The target was the co-chaperonin GroES from Bdellovibrionales, possibly a single domain of it: MTPLADRLVIRIVQAEKVTPGGIIIPDSVSTVAGHLKGEVLAVGSGAKNKKGQIRPLDVKLGDFVLFAEYAGTKVEFNSEELQIVNESDVMGIVQK

The starting binder was an antibody Fv: VH: QVQLVESGPGRVKPSQTLSLTCTVSGDPVSSPRTVLNWIRQPAGKELEWIGRIYDSGTTFYNPSLKSRVTISVDRSKNEFSLTLNSVTAADTAVYFCGRSRITHPPQYWGQGTLVTVSS VL: AIQMTQSPSTLSASVGDRVTITCRASQDISNALAWYQQKPGKAPKLLIYDATTLQSGVPTRFSGSGSGTEFTLTISSLQPDDFASYYCQQLKNGSTFGRGTKVEIK

This is the structural model for those sequences.
């Protein structure tokens, strides 16, 4: 699936936490109040300005992002529920 | 199938702490991608969201209640709970627990339990 | 906090009528809106999420439309089971419910 304009396709990340002592915390959805961590699976070509110039997204394929939890559209693809969001719903790019 | 049942005292005195438990059956209380909510409704009034807890343990509370609210999970009993401190008559309401998938509003609701705050 | 203004507060209708209920958000909430039905003494039942997506098991006479700040729940042909109160819920930032619309028999 290839999103249009400034949209991206995201998979919500289930994160495993490792403490400084090496103890593995059970899997859980990574979250900061009202936002989720996700992996970017696809990006649009970028938004057009009034002069027809394409502004490519700052977010790239394979990035991990923090995005607004209820933003965008839920889609089913290959038996997996994904999110399609605008780049404006992304708060930032985060470490894996 | 998933079912939720609220339990706790029906009456709480002003200035005391209200404590409620939601018992979950048919699925683990903290399955991956699960969000657990508390919502209340004063008689004849609109619903008010109290807060939610994610499978990560992260909480998000209604700002108007945040200073008095705690939501927590007991995986061993398959329950989650609400604690509301320093109650007044304004906290009299039917209290509902709710469960949803991440990014979805609550799909499963308990039947509700009336809590009356009175002397 | 995001305020939800729901109208009308009460609506009288007959079986077979087309019913329209509106919610307005105080700021842009994109499509982060749900609709619920609630009967007296019962928990709310989710009808629509993401503004327009029908919850599984909900009759197709229910539909949602809108985005941004203006949202509408429509019942295309009111049935006897549809006399109830209806609430919108924003999920953009925390959660806020509208004050509700009571749909009564005319």
């Amino acid at each position: 699936m290839t999103p249009l304009a400034d949209r991206l396709v995201i998979r919500i990340v289930q994160a495993e936490k490792v403490t400084p002592g090496g103890i593995i915390i059970p899997d859980s959805v990574s979250t900061v109040a009202g936002h989720l961590k996700g992996e970017v699976l696809a990006v649009g070509s970028g938004a057009k300005n009034k002069k027809g110039q394409i502004r490519p997204l700052d977010v790239k394929l394979g990035d991990f992002v923090l995005f607004a939890e209820y933003a965008g559209t839920k889609v089913e693809f290959n038996s997996e529920e994904l999110q399609i969001v605008n780049e404006s719903d992304v708060m930032g790019i985060v470490q894996k | 199938q998933v079912q939720l049942v609220e339990s706790g005292p029906g009456r709480v005195k002003p200035s005391q702490t209200l404590s409620l438990t939601c018992t979950v059956s048919g699925d683990p209380v903290s399955s991956p991608r699960t969000v657990l909510n508390w919502i209340r409704q004063p008689a004849g009034k609109e619903l008010e969201w109290i807060g939610r807890i994610y499978d990560s343990g992260t909480t998000f509370y209604n700002p108007s209640l945040k200073s008095r609210v705690t939501i927590s999970v007991d995986r061993s009993k398959n329950e989650f709970s609400l604690t509301l401190n320093s109650v007044t008559a304004a906290d009299t309401a039917v209290y509902f627990c709710g469960r949803s998938r991440i990014t979805h509003p609550p799909q499963y609701w308990g039947q509700g339990t009336l809590v009356t705050v009175s002397s | 906090a995001i305020q939800m203004t729901q109208s009308p507060s009460t609506l009288s209708a007959s079986v077979g009528d087309r019913v329209t209920i509106t919610c307005r958000a105080s700021q842009d909430i994109s499509n982060a809106l749900a609709w619920y039905q609630q009967k007296p003494g019962k928990a709310p039942k989710l009808l629509i999420y993401d503004a327009t997506t029908l919850q599984s098991g909900v009759p197709t006479r229910f539909s949602g439309s809108g985005s941004g700040t203006e949202f509408t729940l429509t019942i295309s042909s009111l049935q006897p089971d549809d006399f109830a109160s209806y609430y919108c819920q924003q999920l953009k930032n925390g959660s806020t419910f509208g004050r509700g619309t009571k749909v009564e028999i005319k």

The prefixes H: and L: mark the heavy and light chains, each numbered sequentially, and unprefixed residues belong to the target. All structures and effects on binding were computed, and none was measured.

The starting site centred on the loop residues E69 and Y70 and the strand residues K74, E81 and Q83. From CDR-H2, H:R52 formed a salt bridge with E69 and H:Y54 hydrogen-bonded to it. CDR-H3 lay against L36, K74 and Q83, while the light chain packed against Y70 and paired L:D50 with K74.

Round 1 combined Y to T at position H:54, T to D at H:103 and D to E at L:50. Predicted affinity was far lower, with no reliable pose. H:Y54 and H:T103 had both touched E69, so losing the ring and adding an acid nearby may have hurt, as may lengthening the partner of K74.

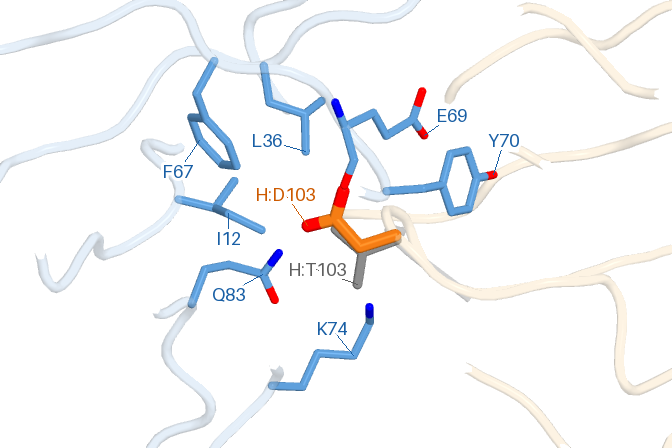
T to D at H:103, overlaid on the earlier pose near E69, K74 and Q83, with the old side chain gray, the new orange and target residues blue. Each close-up shows one of several predicted models, with close polar atoms joined by dashes; the text goes by what most predictions agree on, which may be fewer bonds.

Round 2 tried R to L at position H:52, F to Q at H:60 and L to E at L:91. The predicted effect was strongly negative. The original residues had engaged E69, Y70, A33 and G34, but the variant could not be placed confidently, and no single loss could be blamed.

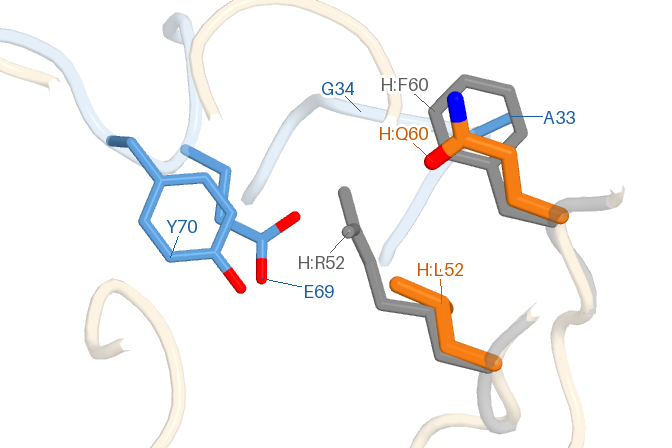
F to Q at H:60 and R to L at H:52, on the earlier pose with A33, G34, E69 and Y70.

Round 3 changed T to N at position H:103, in CDR-H3. Predicted binding was improved, and this design replaced the start as the reference, the best so far. Threonine had rested against E69 and Q83. In a shifted pose, asparagine kept the backbone bond to K74, packed against I12 and K74, and hydrogen-bonded to Q83 and the Y70 backbone. An amide can both donate and accept hydrogen bonds, and the richer network apparently outweighed losses such as the salt bridge between H:R101 and E81.

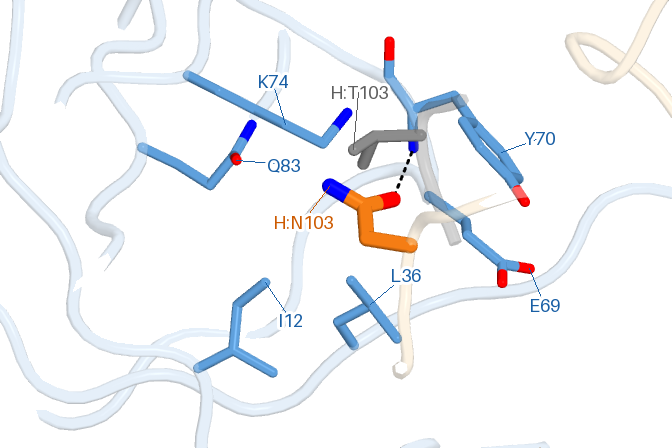
T to N at H:103, with I12, Y70, K74 and Q83.

In round 4, G to L at position L:94 greatly reduced predicted binding. This CDR-L3 glycine had no stable target contact and the variant had no dependable pose, so the contacts offered no explanation.

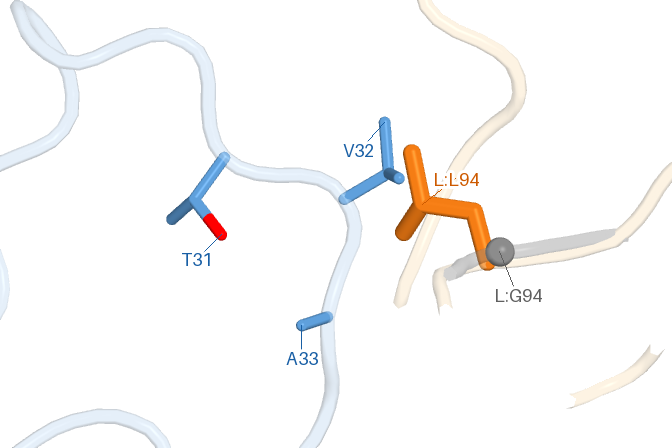
G to L at L:94, on the earlier pose beside T31, V32 and A33.

Round 5, I to V at position L:29, left predicted binding essentially unchanged and was not kept. Neither side chain at this CDR-L1 position engaged the target consistently.

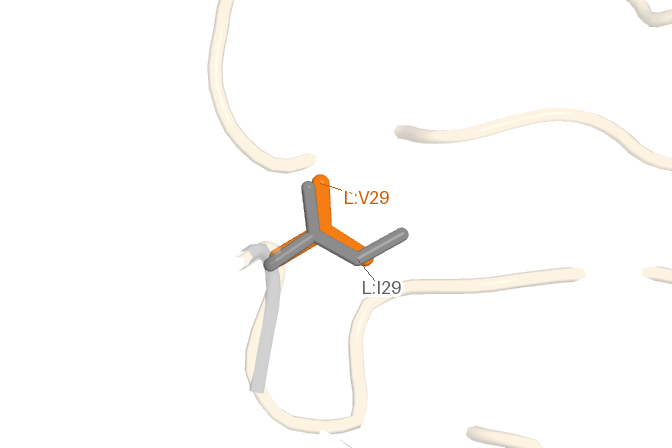
I to V at L:29, with the old binder overlaid on the new pose and no target residue nearby.

Round 6 tested L to E at position L:91 alone, and predicted affinity was much lower. Leucine had lain against Y70, whereas glutamate gave no credible complex, probably because burying a charge against that ring is costly.

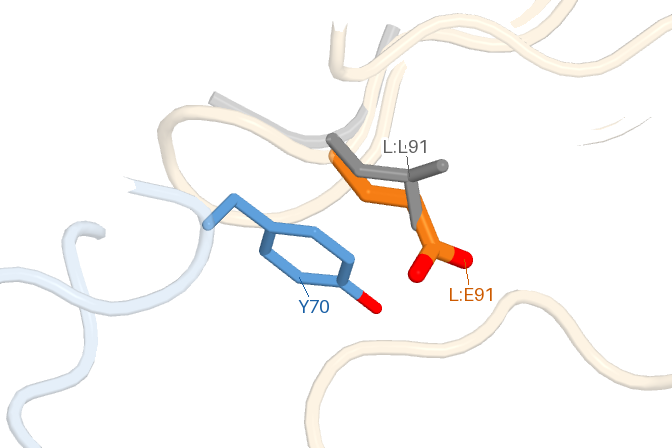
L to E at L:91, on the earlier pose beside Y70.

With R to S at position H:52, the round 7 design was expected to be a far weaker binder. Its placement was uncertain, but a short, neutral serine could not replace the salt bridge to E69, the likely cause.

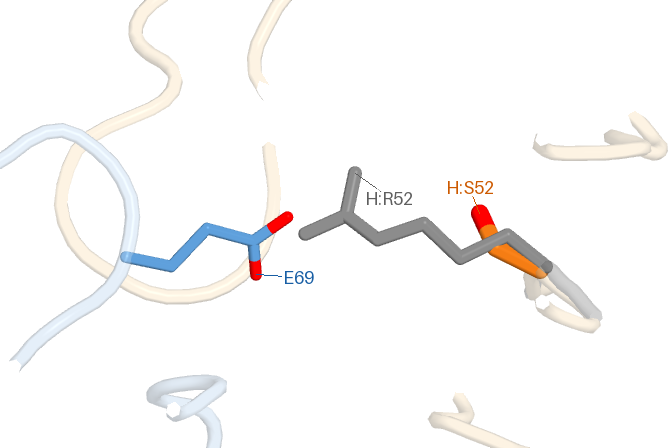
R to S at H:52, on the earlier pose beside E69.

Round 8 made Y to L at position H:54, P to L at H:105 and N to D at L:31. Predicted binding fell sharply, leaving no trustworthy pose. The proline and asparagine had only grazed the target, so the tyrosine's hydrogen bond to E69 was the natural suspect, though it was not isolated.

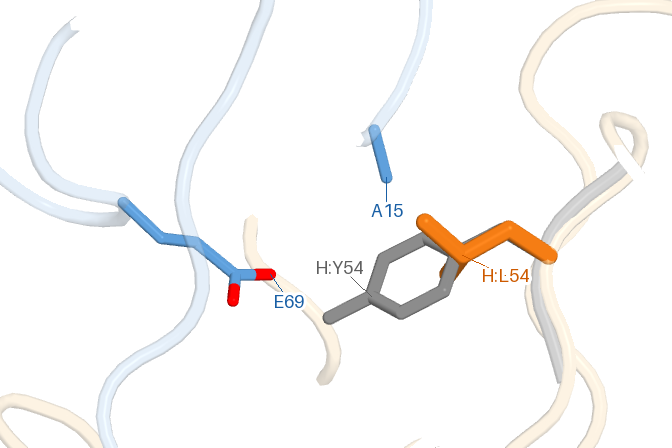
Y to L at H:54, on the earlier pose with A15 and E69.

Round 9 brought I to V at position H:102, H to F at H:104 and G to I at L:94. The predicted effect was negative. As the pose moved, valine kept L36 but lost I12, and phenylalanine preserved histidine's packing without its hydrogen bonds to Y70 and E81. New contact between L:I94 and V32 apparently did not compensate.

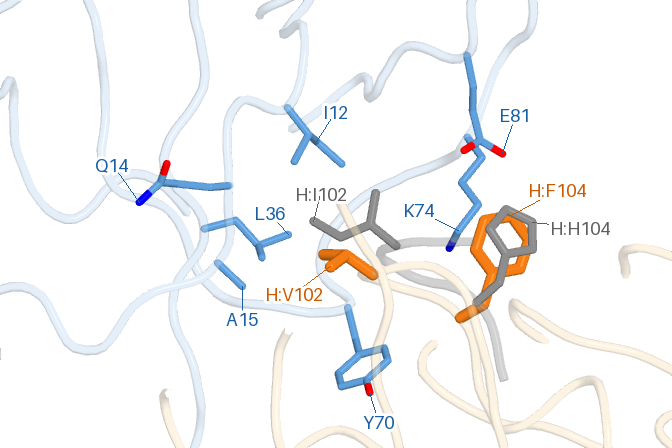
H to F at H:104 and I to V at H:102, with I12, L36, K74 and E81.

Round 10 altered CDR-L3 with L to M at position L:91, K to H at L:92 and N to L at L:93. Predicted affinity dropped steeply. Of these residues, only L:L91 had made substantial contact, with Y70, and without a reliable pose the cause stayed unresolved.

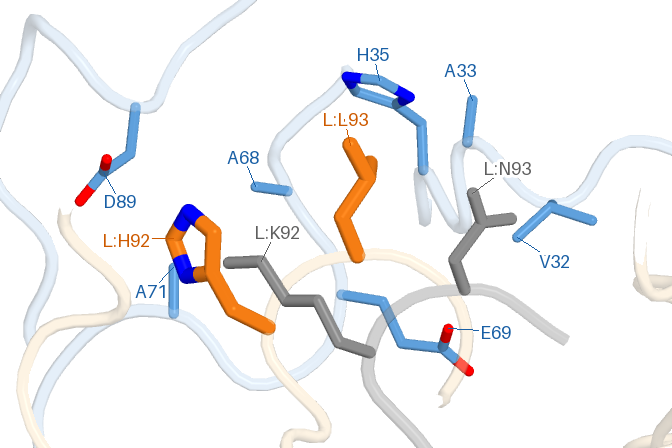
K to H at L:92 and N to L at L:93, near V32, E69 and D89.

In round 11, R to M at position H:101, N to H at H:103 and P to F at H:105 had a large negative predicted effect. No convincing complex emerged. The flanking residues had made only marginal contact, so the bulkier rings may have disrupted the network around H:N103.

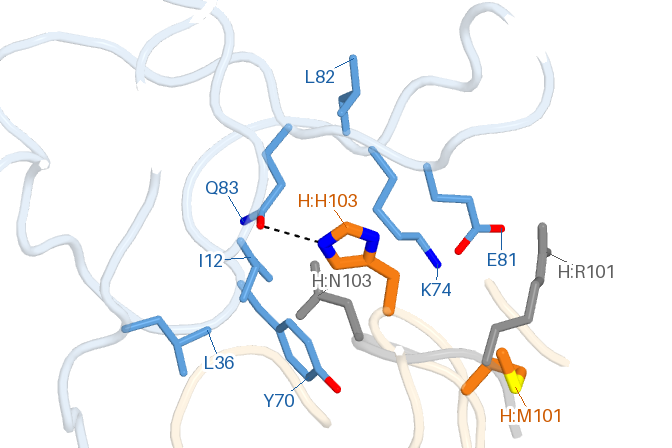
N to H at H:103 and R to M at H:101, with Y70, K74, E81 and Q83.

Round 12 combined R to K at position H:52, N to D at H:103 and N to S at L:93, and predicted affinity was lower. Lysine retained the E69 salt bridge in a shifted pose, and L:93 stayed disengaged. Aspartate gained a salt bridge with K74 but sat close to E69, where repulsion may have outweighed that gain.

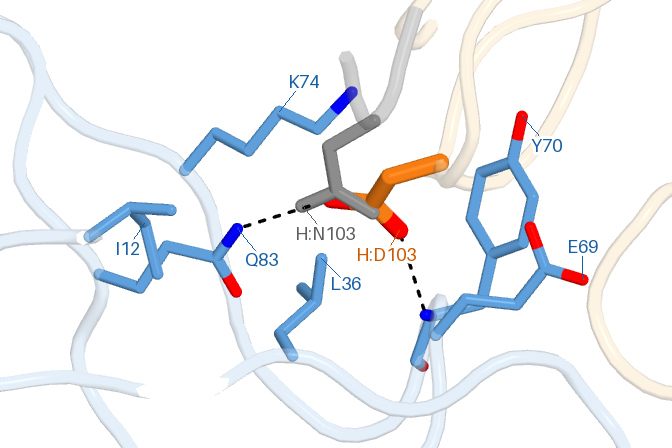
N to D at H:103, with E69, Y70, K74 and Q83.

Round 13 introduced S to P at position H:56, T to S at H:59 and N to F at H:103. Predicted binding was greatly reduced, and the pose was indeterminate. The two CDR-H2 residues had made little or no contact. Phenylalanine plausibly fitted the asparagine's polar niche poorly, though proline could also have distorted CDR-H2.

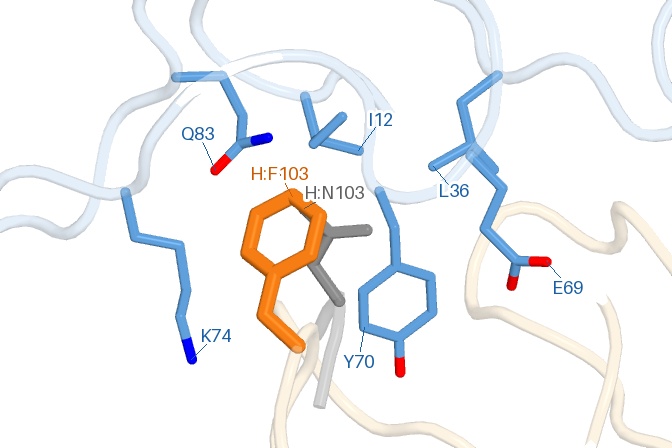
N to F at H:103, with I12, Y70, K74 and Q83.

Round 14 introduced T to V at position H:58, N to E at L:93 and G to L at L:94. Predicted affinity was higher, and all three entered the reference. None of the old residues had held a steady contact. With the pose shifted, H:V58 packed along A15, E16 and K17, while L:E93 and L:L94 met V32, the leucine adding a backbone-to-backbone hydrogen bond. The broader footprint probably helped. That same leucine had been very unfavorable alone in round 4, so its effect appeared to depend on context.

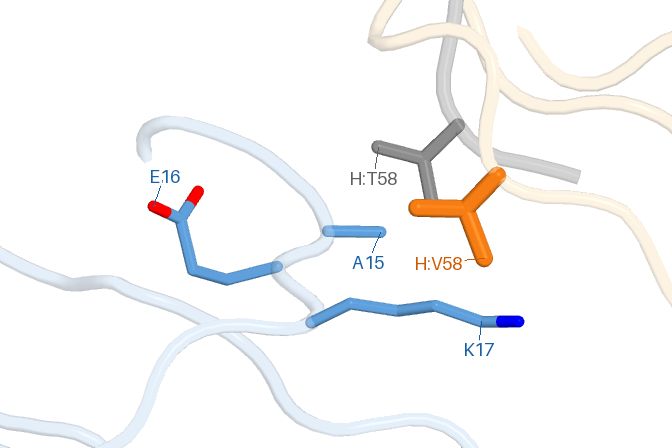
T to V at H:58, with A15, E16 and K17.

Round 15 made L to W at position H:36, F to Y at H:60 and Q to H at H:107. The result was expected to be a stronger binder and became the reference. Phenylalanine had touched T31, A33 and G34; tyrosine lay against K17, S30 and G34, and neighboring H:T59 gained a backbone hydrogen bond to K17. The other two positions had no stable target contact before or after, but could have contributed indirectly.

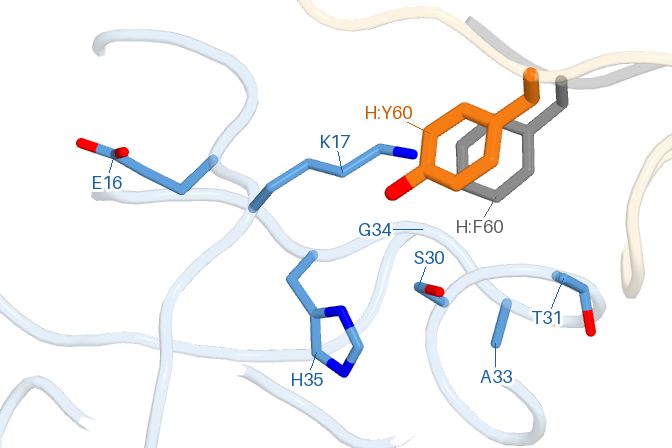
F to Y at H:60, with K17, S30, T31 and G34.

In round 16, R to H at position H:52, I to G at H:102 and D to N at L:50 left predicted affinity far lower. No pose was well supported, plausibly because the mutations removed the salt-bridge partners of E69 and K74 along with the side chain covering I12, Q14 and L36.

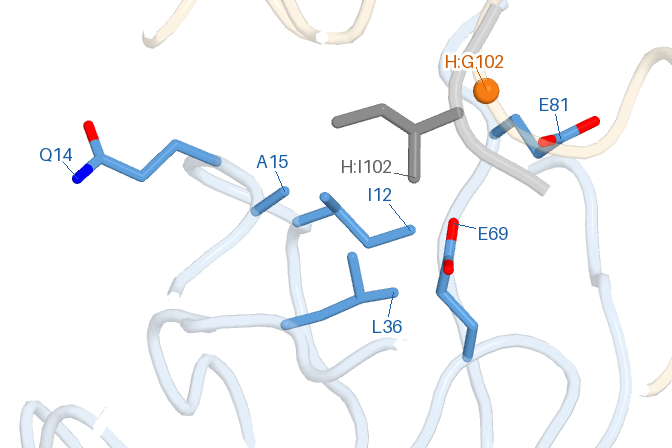
I to G at H:102, on the earlier pose with I12, Q14 and L36.

Round 17 changed only N to G at position H:103, and predicted binding was reduced. Glycine made backbone bonds to E69 and K74, but asparagine's packing and hydrogen bonds with Y70 disappeared, as did the backbone bond from H:H104 to Y70. The side chain therefore seemed to help seat the loop.

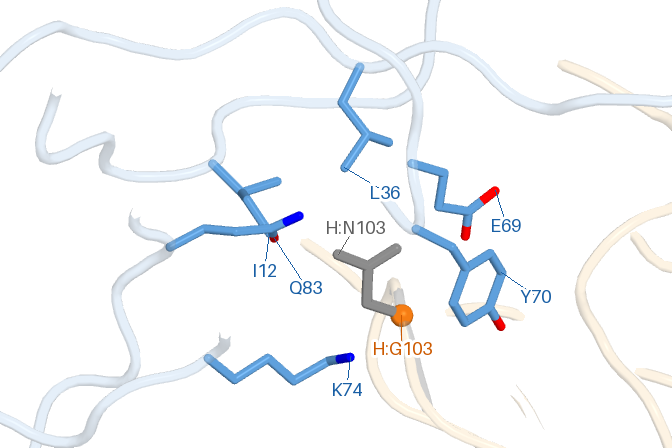
N to G at H:103, with E69, Y70 and K74.

Round 18 tried R to Y at position H:101, D to N at L:50 and L to V at L:94. The predicted effect was strongly negative. Tyrosine lost arginine's slight contact with E81, valine touched V32 where leucine had by then settled against T31, and the K74 salt bridge became a hydrogen bond. Losing that charge pair was a plausible cause, although untested alone.

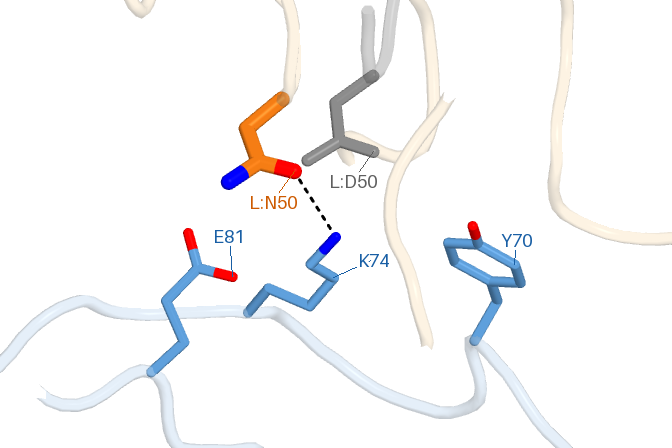
D to N at L:50, with Y70, K74 and E81.

The best design came from round 15, with predicted affinity far higher than at the start: VH: QVQLVESGPGRVKPSQTLSLTCTVSGDPVSSPRTVWNWIRQPAGKELEWIGRIYDSGVTYYNPSLKSRVTISVDRSKNEFSLTLNSVTAADTAVYFCGRSRINHPPHYWGQGTLVTVSS VL: AIQMTQSPSTLSASVGDRVTITCRASQDISNALAWYQQKPGKAPKLLIYDATTLQSGVPTRFSGSGSGTEFTLTISSLQPDDFASYYCQQLKELSTFGRGTKVEIK

It carried H:W36, H:V58, H:Y60, H:N103, H:H107, L:E93 and L:L94, accumulated in rounds 3, 14 and 15.

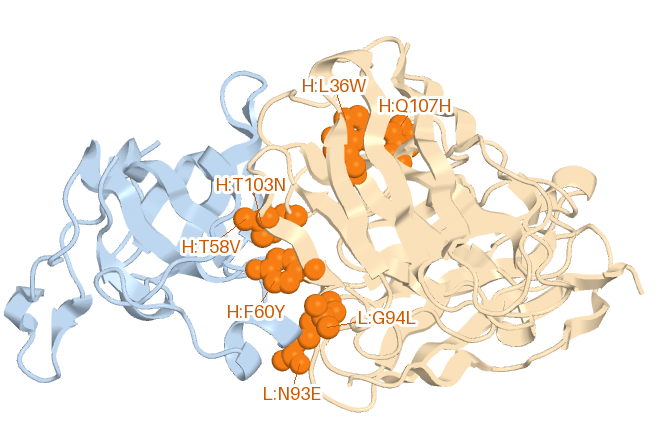
The final complex, with the target pale blue, the binder pale orange and side chains differing from the start as orange spheres.

Overall, the predictions favored a binder anchored around E69, Y70 and K74. Single mutations supported a long, positive side chain at H:52 facing E69, a hydrophobic leucine at L:91 against Y70, and a compact, neutral amide at H:103. Combined mutations suggested, less firmly, keeping tyrosine at H:54 for E69, aspartate at L:50 for K74, isoleucine at H:102 over I12 and L36, and a hydrogen-bonding histidine at H:104 for E81.

Around that core, the predictions favored reaching A15 to K17 and S30 to G34 through valine at H:58, tyrosine at H:60, glutamate at L:93 and leucine at L:94, each supported only alongside its companion mutations. They disfavored neutralizing the salt bridges, placing acids at L:91 or H:103, replacing H:N103 with a ring or glycine, and introducing L:L94 on its own.